Changes to a minibinder against a Klebsiella lipoprotein

The target is a membrane lipoprotein lipid attachment site-containing protein from Klebsiella.

Target sequence: MKKLFVLILSVLALSACKGEPSLSVKQGMYCTDYKTSRVDTTDGYSLDDASNDKVTYKNDQGFTVVIERYTNSKGTYSGVITTPSNVTKVECGPTPY

Starting binder: SLDDVDELIIRPKNGVFRFFVVDKEGNEREISKEEGVRIFREIIREQRKNGPSKRVIHEPEEQ

Co-folded model of the target and the binder:
């Protein structure tokens, strides 16, 4: 528990140093799954929820994409894609169009 | 066709996206935005038909 507490404090400190999120909820995104090289976009998804830290999109197939609204240490937006059959960690960036 | 493209690299710099392709030998060359967007869309299309086969890498903006 102490290691998790230290990690949580570090993340909170970084978030407290930032003002508005760098990622707009209207920004089209593409997300890459490292394990499979799969690339998905938010094209055709609808905004489901948003906070200062995360934005959630859903489509009509029951897929959910959650994207962190601040960049990670690599300069990408960390995300998670949830389908009826799996949950996959992804890294996301603005679509180039 | 994507036969000679193994990876597409998208590098933001000064608010502009620069696009690069990497062949199977690992040689990297810069391409135009129009060609980069075309290749990106074709990678998505091919993935839908045949499953994932190419990597798209978004590099962080250099300071």
């Amino acid at each position: 528990m102490k290691k998790l507490f230290v990690l949580i404090l570090s993340v909170l400190a970084l978030s407290a140093c930032k003002g508005e999120p760098s990622l707009s909820v209207k920004q089209g995104m593409y997300c890459t799954d490292y394990k499979t090289s799969r690339v998905d976009t938010t094209d055709g998804y609808s905004l489901d929820d948003a906070s200062n830290d995360k934005v959630t999109y859903k489509n009509d197939q029951g897929f959910t994409v959650v994207i962190e609204r601040y960049t990670n240490s690599k300069g990408t937006y960390s995300g998670v894609i949830t389908t009826p059959s799996n949950v996959t960690k992804v890294e996301c960036g603005p679509t180039p169009y | 066709s994507l036969d000679d493209v193994d990876e597409l690299i998208i590098r933001p710099k000064n608010g502009v996206f620069r696009f690069f392709v990497v062949d199977k030998e690992g040689n990297e060359r810069e391409i135009s935005k129009e060609e980069g967007v075309r290749i990106f869309r074709e990678i998505i299309r091919e993935q839908r038909k045949n499953g994932p086969s190419k990597r798209v890498i978004h590099e962080p903006e250099e300071q």

All structures and outcomes here are a model's predictions, plausible but untested by experiment.

The first design changes proline 60 to isoleucine, in the binder's fourth strand. The proline has no contacts we can trust, because the starting binder cannot be placed reliably on the target. The design ranks about the same. Its placement is still uncertain, and we keep the starting sequence.

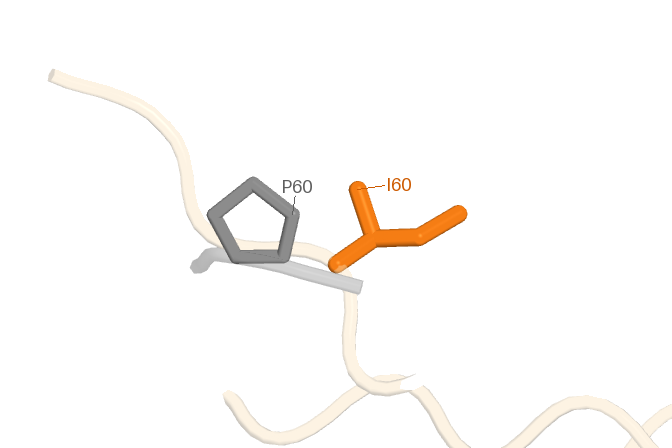
Proline 60 to isoleucine, with no target residue near enough to draw; in close-ups the old side chain is gray, the new one orange and target residues blue. In every panel, a dashed line is a polar contact in that particular model; the discussion ignores those that don't recur across predictions.

Next, isoleucine 10 goes to methionine in the first strand, and lysine 33 to leucine in the helix. Neither original residue has a dependable partner. The pair is expected to make little difference. The binder still finds no settled position, so neither change is kept.

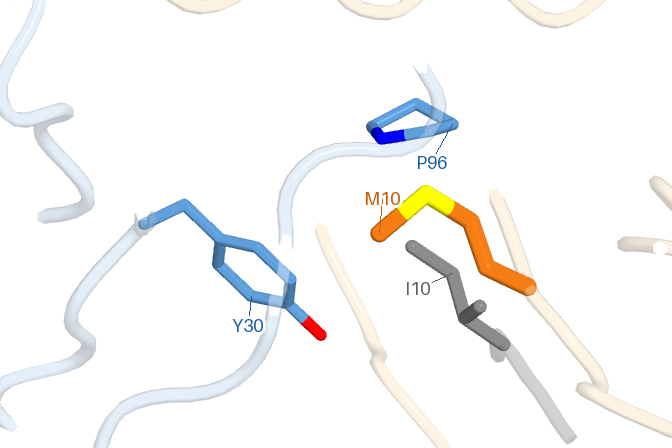
Isoleucine 10 to methionine, with target Tyr30 and Pro96.

Proline 12 to valine alters another first-strand residue with no established contacts. This is a far better predicted binder and becomes the best design so far. The complex now takes a definite shape, although Val12 only grazes target Pro94. The benefit is probably indirect: proline lacks a backbone NH and fits poorly within a sheet, whereas valine favors strands and may help organize the binding face.

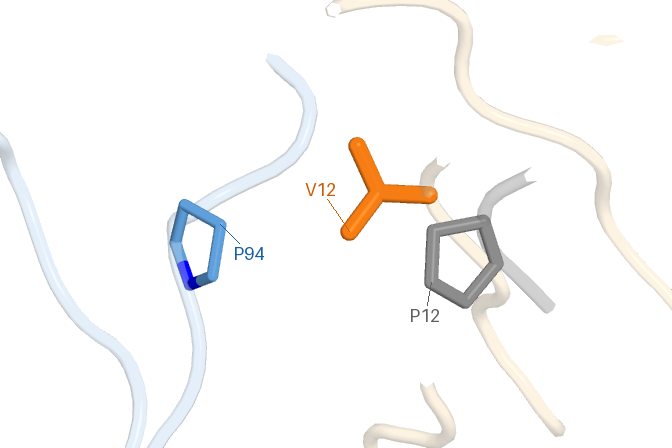
Proline 12 to valine, with target Pro94.

On that background, phenylalanine 19 goes to methionine and valine 56 to leucine. Phe19, in the second strand, rests on target Pro96. Val56, in the fourth, lies against target Tyr30 and Val39 and hydrogen-bonds to the backbone of Thr32. The design ranks worse. Met19 still meets Pro96, but Leu56 only brushes target Thr32 and Tyr34, the binder shifts, and its His58 loses target Tyr30. Leucine's shape may unsettle this strand, though the two changes cannot be separated.

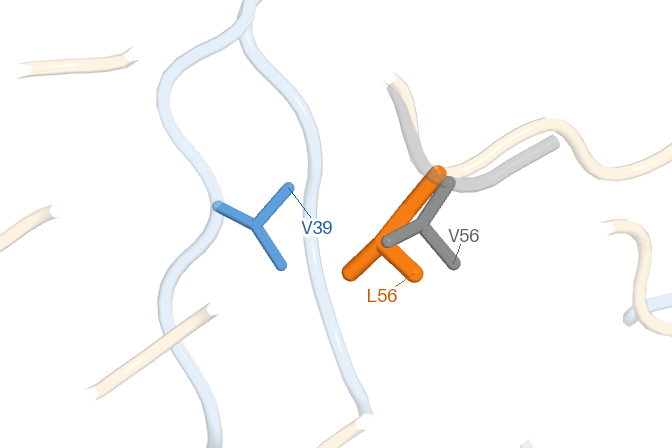
Valine 56 to leucine, with target Val39.

Histidine 58 to lysine replaces a fourth-strand residue that hydrogen-bonds to the backbone of target Tyr30 and nestles among Tyr30, Thr76, Gly93 and Pro94. This is expected to hurt badly. The binder no longer docks convincingly, perhaps because a flexible, charged chain cannot fill a site suited to a flat ring.

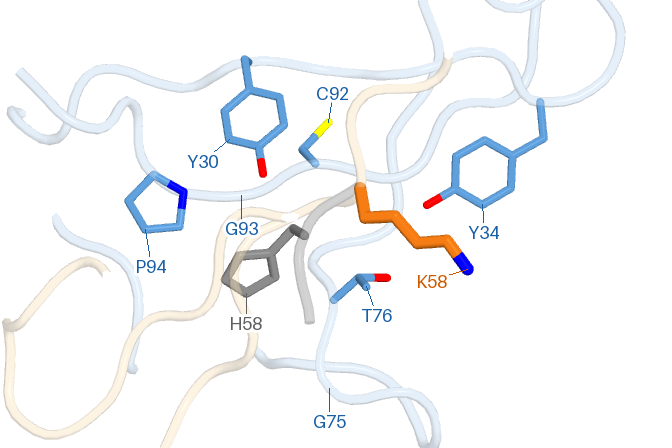
Histidine 58 to lysine, with target residues including Tyr30, Thr76, Gly93 and Pro94.

On the same strand, arginine 55 to aspartate reverses the charge of a residue lying against target Ser37. The result ranks far worse, and its placement becomes unreliable. One modest contact hardly explains that much, though aspartate's short reach and poor strand propensity could both contribute.

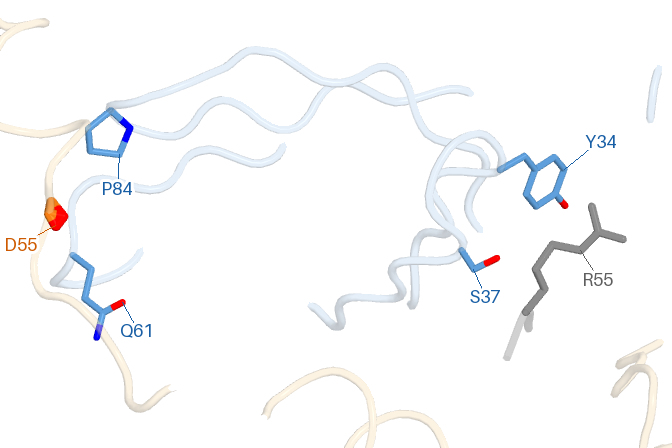
Arginine 55 to aspartate, with target Tyr34, Ser37, Gln61 and Pro84.

Phenylalanine 17 to asparagine changes a second-strand residue whose ring covers target Pro94, Thr95 and Pro96. It gives a much poorer predicted binder. Asn17 only skims the prolines, and binder residues 56 and 58 lose their backbone hydrogen bonds to the target. Asparagine may be too short to engage this stretch.

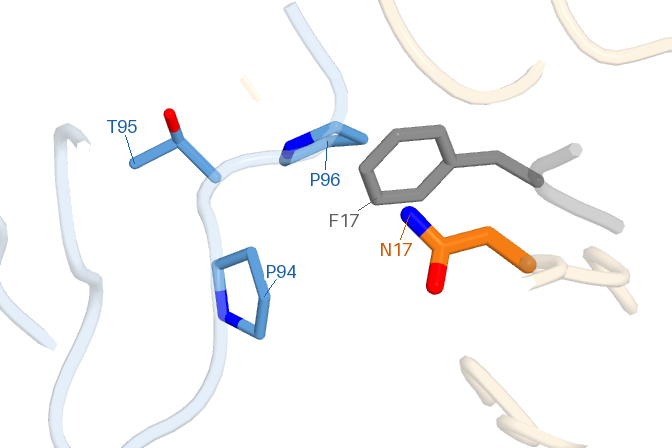
Phenylalanine 17 to asparagine, with target Pro94, Thr95 and Pro96.

Proline 52 to phenylalanine falls in the loop before the fourth strand, where the proline sits against target Thr36, Ser37 and Arg38. The design ranks far worse. Phe52 keeps just a glancing contact with Thr36, and the backbone bonds from binder residues 56 and 58 disappear. The compact, rigid proline probably helps steer the strand into place.

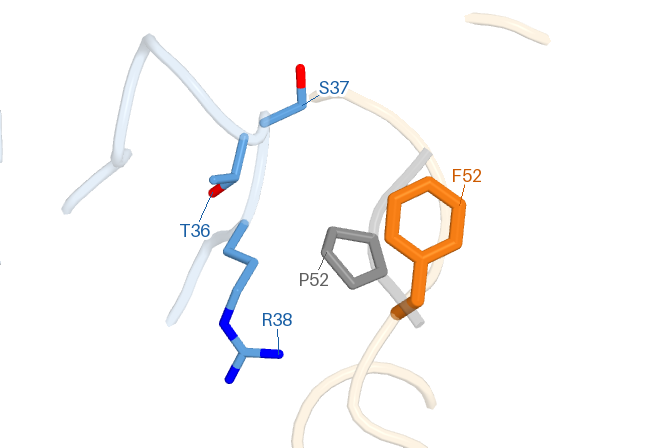
Proline 52 to phenylalanine, with target Thr36, Ser37 and Arg38.

Valine 56 to isoleucine adds one carbon to the residue touching target Tyr30 and Val39 and bonded to the Thr32 backbone. The change is expected to help, and this becomes the best design so far. Ile56 preserves those interactions, and binder His58 now also reaches target Cys92. Unlike leucine, isoleucine keeps valine's strand-favoring branch next to the backbone, and it may fill the space more snugly.

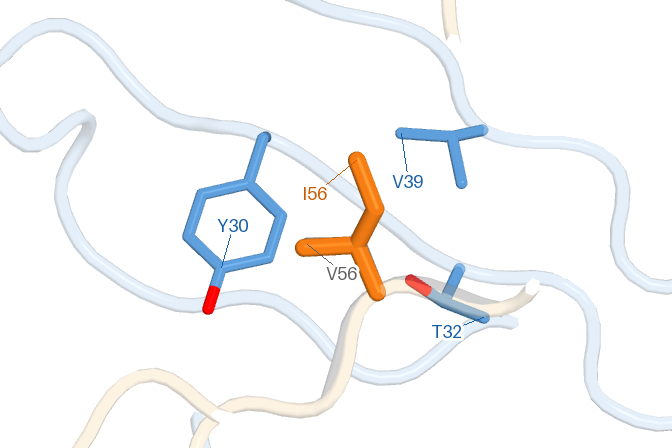
Valine 56 to isoleucine, with target Tyr30, Thr32 and Val39.

In the helix, isoleucine 44 to serine replaces a residue that lightly touches target Val39 and Thr41. The design ranks far worse. Ser44 has no consistent partner on the target, but so small a loss of contact is a thin explanation. The isoleucine may also support the binder's own fold.

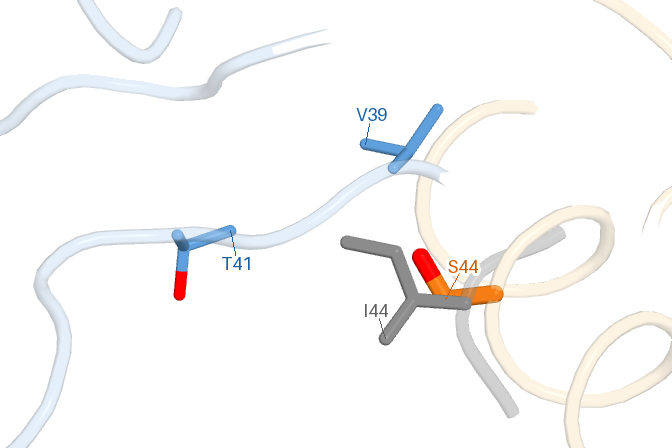
Isoleucine 44 to serine, with target Val39 and Thr41.

The next design combines arginine 41 to leucine with proline 60 to phenylalanine. Arg41 leans from the helix onto target Tyr97, and Pro60 meets target Gly75. Together they make a much poorer predicted binder. Both new residues keep those partners, yet binder Ile10 loses target Pro96, Arg55 loses Ser37, and Ile56 loses its bond to Thr32. The damage appears elsewhere in the interface and cannot be assigned to either change.

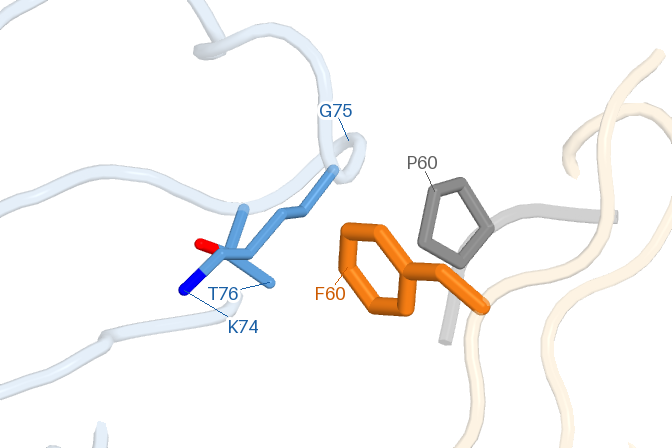
Proline 60 to phenylalanine, with target Lys74, Gly75 and Thr76.

Phenylalanine 40 to isoleucine removes a ring that extends from the helix to target Tyr30, Thr41, Pro96 and Tyr97. A large drop in predicted binding follows. Ile40 only grazes Pro96 and the binder moves, with no rescue from a new salt bridge between its Arg41 and target Asp43. The shorter side chain apparently cannot span this patch.

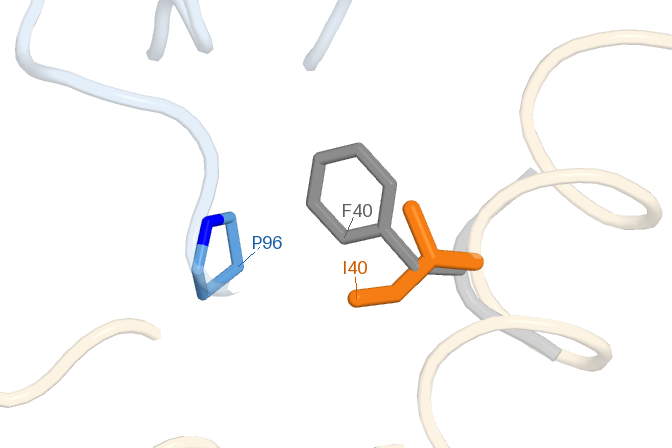
Phenylalanine 40 to isoleucine, with target Pro96.

Histidine 58 to glutamine revisits the ring set among target Tyr30, Thr76, Cys92, Gly93 and Pro94. The design ranks worse. Gln58 touches only Tyr30 and no longer bonds to its backbone, while binder Ile56 loses Tyr30 and Thr32. Taken with the lysine, this suggests that the site needs histidine's shape as well as a polar group.

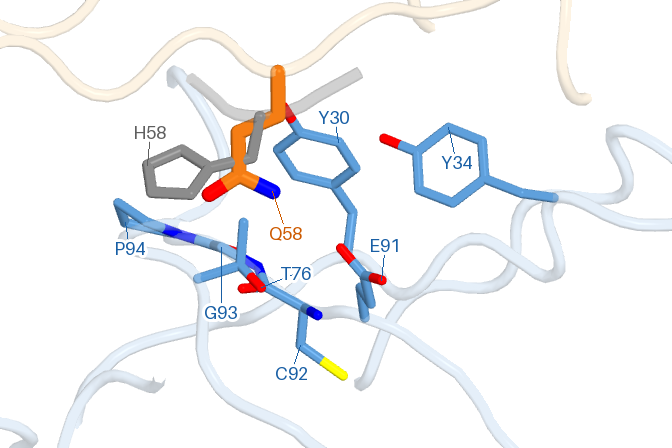
Histidine 58 to glutamine, with target residues including Tyr30, Thr76, Cys92, Gly93 and Pro94.

Proline 60 to leucine changes the residue beside target Gly75, this time with no accompanying change. It is expected to hurt considerably. Leu60 adds a contact with target Thr71, and binder His58 gains a hydrogen bond to the Gly75 backbone while leaving Cys92. The contacts do not clearly account for the drop, though the histidine may be drawn out of its preferred seat.

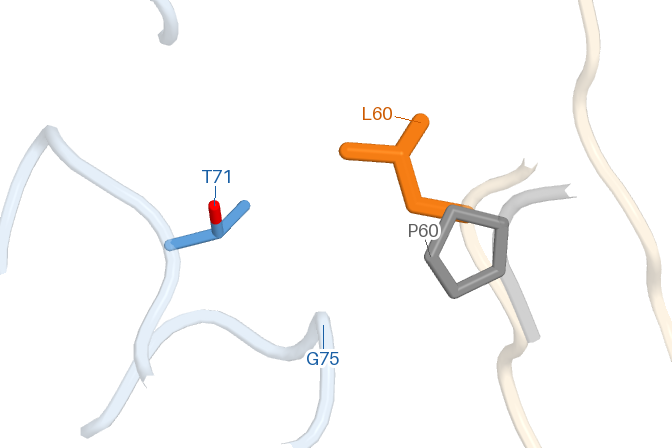
Proline 60 to leucine, with target Thr71 and Gly75.

Glutamine 47 to methionine alters a helix residue that lies along target Arg38 and Val39 and hydrogen-bonds to the Val39 backbone. This is a poorer predicted binder. Met47 keeps both neighbors and adds target Asp40, but the hydrogen bond goes, as do the backbone bonds from binder residues 56 and 58. The glutamine amide probably fixes the helix in a way that nonpolar contact cannot.

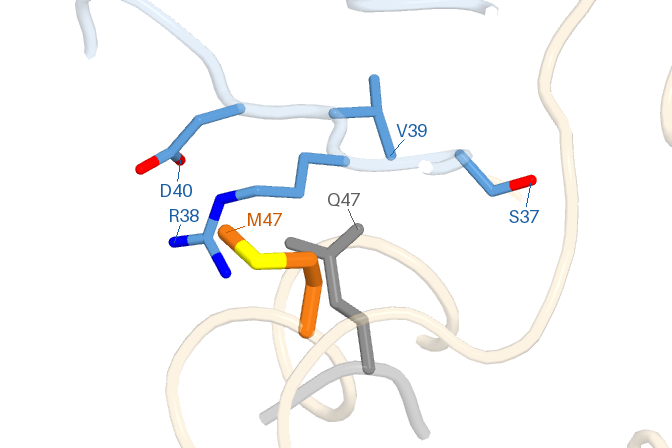
Glutamine 47 to methionine, with target Ser37, Arg38, Val39 and Asp40.

Phenylalanine 40 to tyrosine adds a hydroxyl to the ring lodged among target Tyr30, Thr41, Pro96 and Tyr97. The design ranks far worse and has no dependable docked position. The site may lack room for the hydroxyl, or a partner to hydrogen-bond with it.

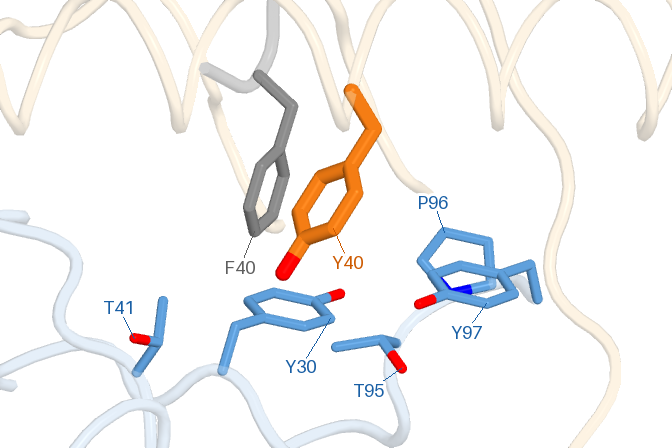
Phenylalanine 40 to tyrosine, with target Tyr30, Thr41, Thr95, Pro96 and Tyr97.

Phenylalanine 17 to glutamine comes together with proline 60 to glutamine. Phe17 covers target Pro94 through Pro96, and Pro60 touches target Gly75. The pair ranks better and is carried forward. Gln17 retains Pro96 and hydrogen-bonds to the Pro94 backbone, which the shorter asparagine did not do. Gln60 lies against target Thr71 and Gly75 and forms a backbone-to-backbone hydrogen bond with Gly75. Binder Ile57 gains a backbone bond to target Tyr30, while His58 trades its packing against Tyr30 for Tyr77. The new hydrogen bonds plausibly help, but neither change is tested alone.

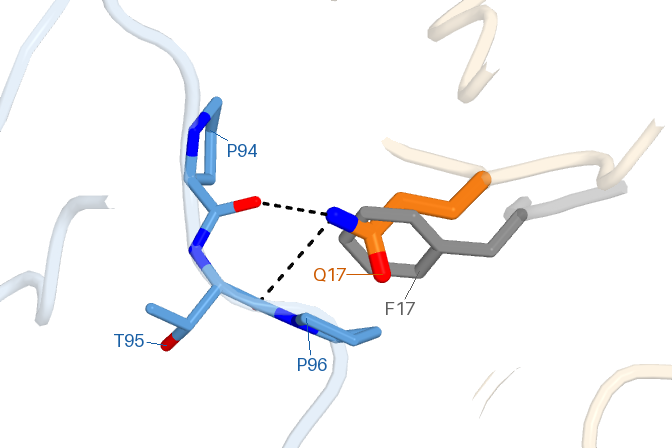
Phenylalanine 17 to glutamine, with target Pro94, Thr95 and Pro96.

With both glutamines in place, phenylalanine 40 to isoleucine again replaces the ring touching target Tyr30, Thr41, Pro96 and Tyr97. The result is a poorer predicted binder. Ile40 holds only Pro96, and although binder Lys33 gains a hydrogen bond to that proline's backbone, residues 57 and 58 lose theirs to target Tyr30. The ring seems to steady the neighboring strand as well as its own patch.

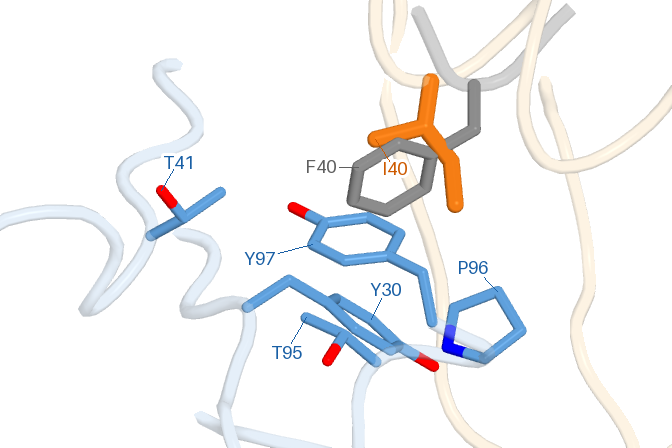
Phenylalanine 40 to isoleucine, with target Tyr30, Thr41, Thr95, Pro96 and Tyr97.

The best design overall carries proline 12 to valine, valine 56 to isoleucine, phenylalanine 17 to glutamine and proline 60 to glutamine. It ranks far better than the start, and its interface is predicted with confidence.

Final binder: SLDDVDELIIRVKNGVQRFFVVDKEGNEREISKEEGVRIFREIIREQRKNGPSKRIIHEQEEQ

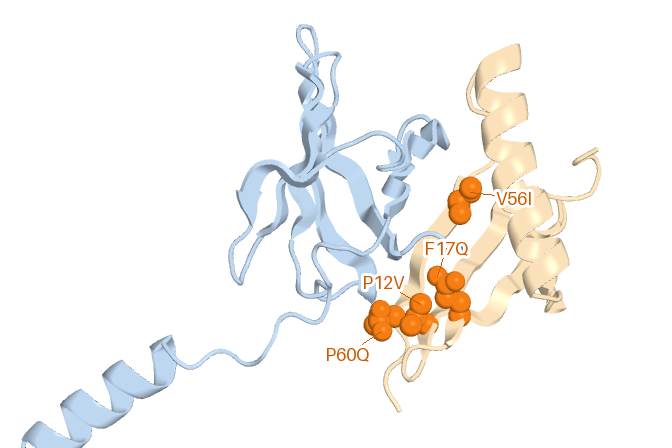
The final complex, with the target pale blue, the binder pale orange and the side chains that differ from the start as orange spheres.

For this target, the predictions favor a binder strand held by backbone hydrogen bonds to target Tyr30, Thr32 and Gly75. Along it, they favor arginine at 55, isoleucine at 56 against target Tyr30 and Val39, and histidine at 58 against target Tyr77 and Cys92 through Pro94, with proline 52 leading in. The helix should offer phenylalanine at 40 to target Tyr30, Thr41, Pro96 and Tyr97, a nonpolar side chain such as isoleucine at 44, and glutamine at 47 for the target's Val39 backbone. Binder Ile10, Phe19 and Val37 complete the cover over target Pro96, and Arg41 meets Tyr97. Valine is favored at 12, probably for the sake of the binder's sheet, and glutamines at 17 and 60 are supported as a pair.

The predictions argue against proline at 12, asparagine at 17, isoleucine or tyrosine at 40, serine at 44, methionine at 47, phenylalanine at 52, aspartate at 55, lysine or glutamine at 58, and leucine at 60. Extra contacts seem to be worth little when they come at the cost of the strand's backbone hydrogen bonds.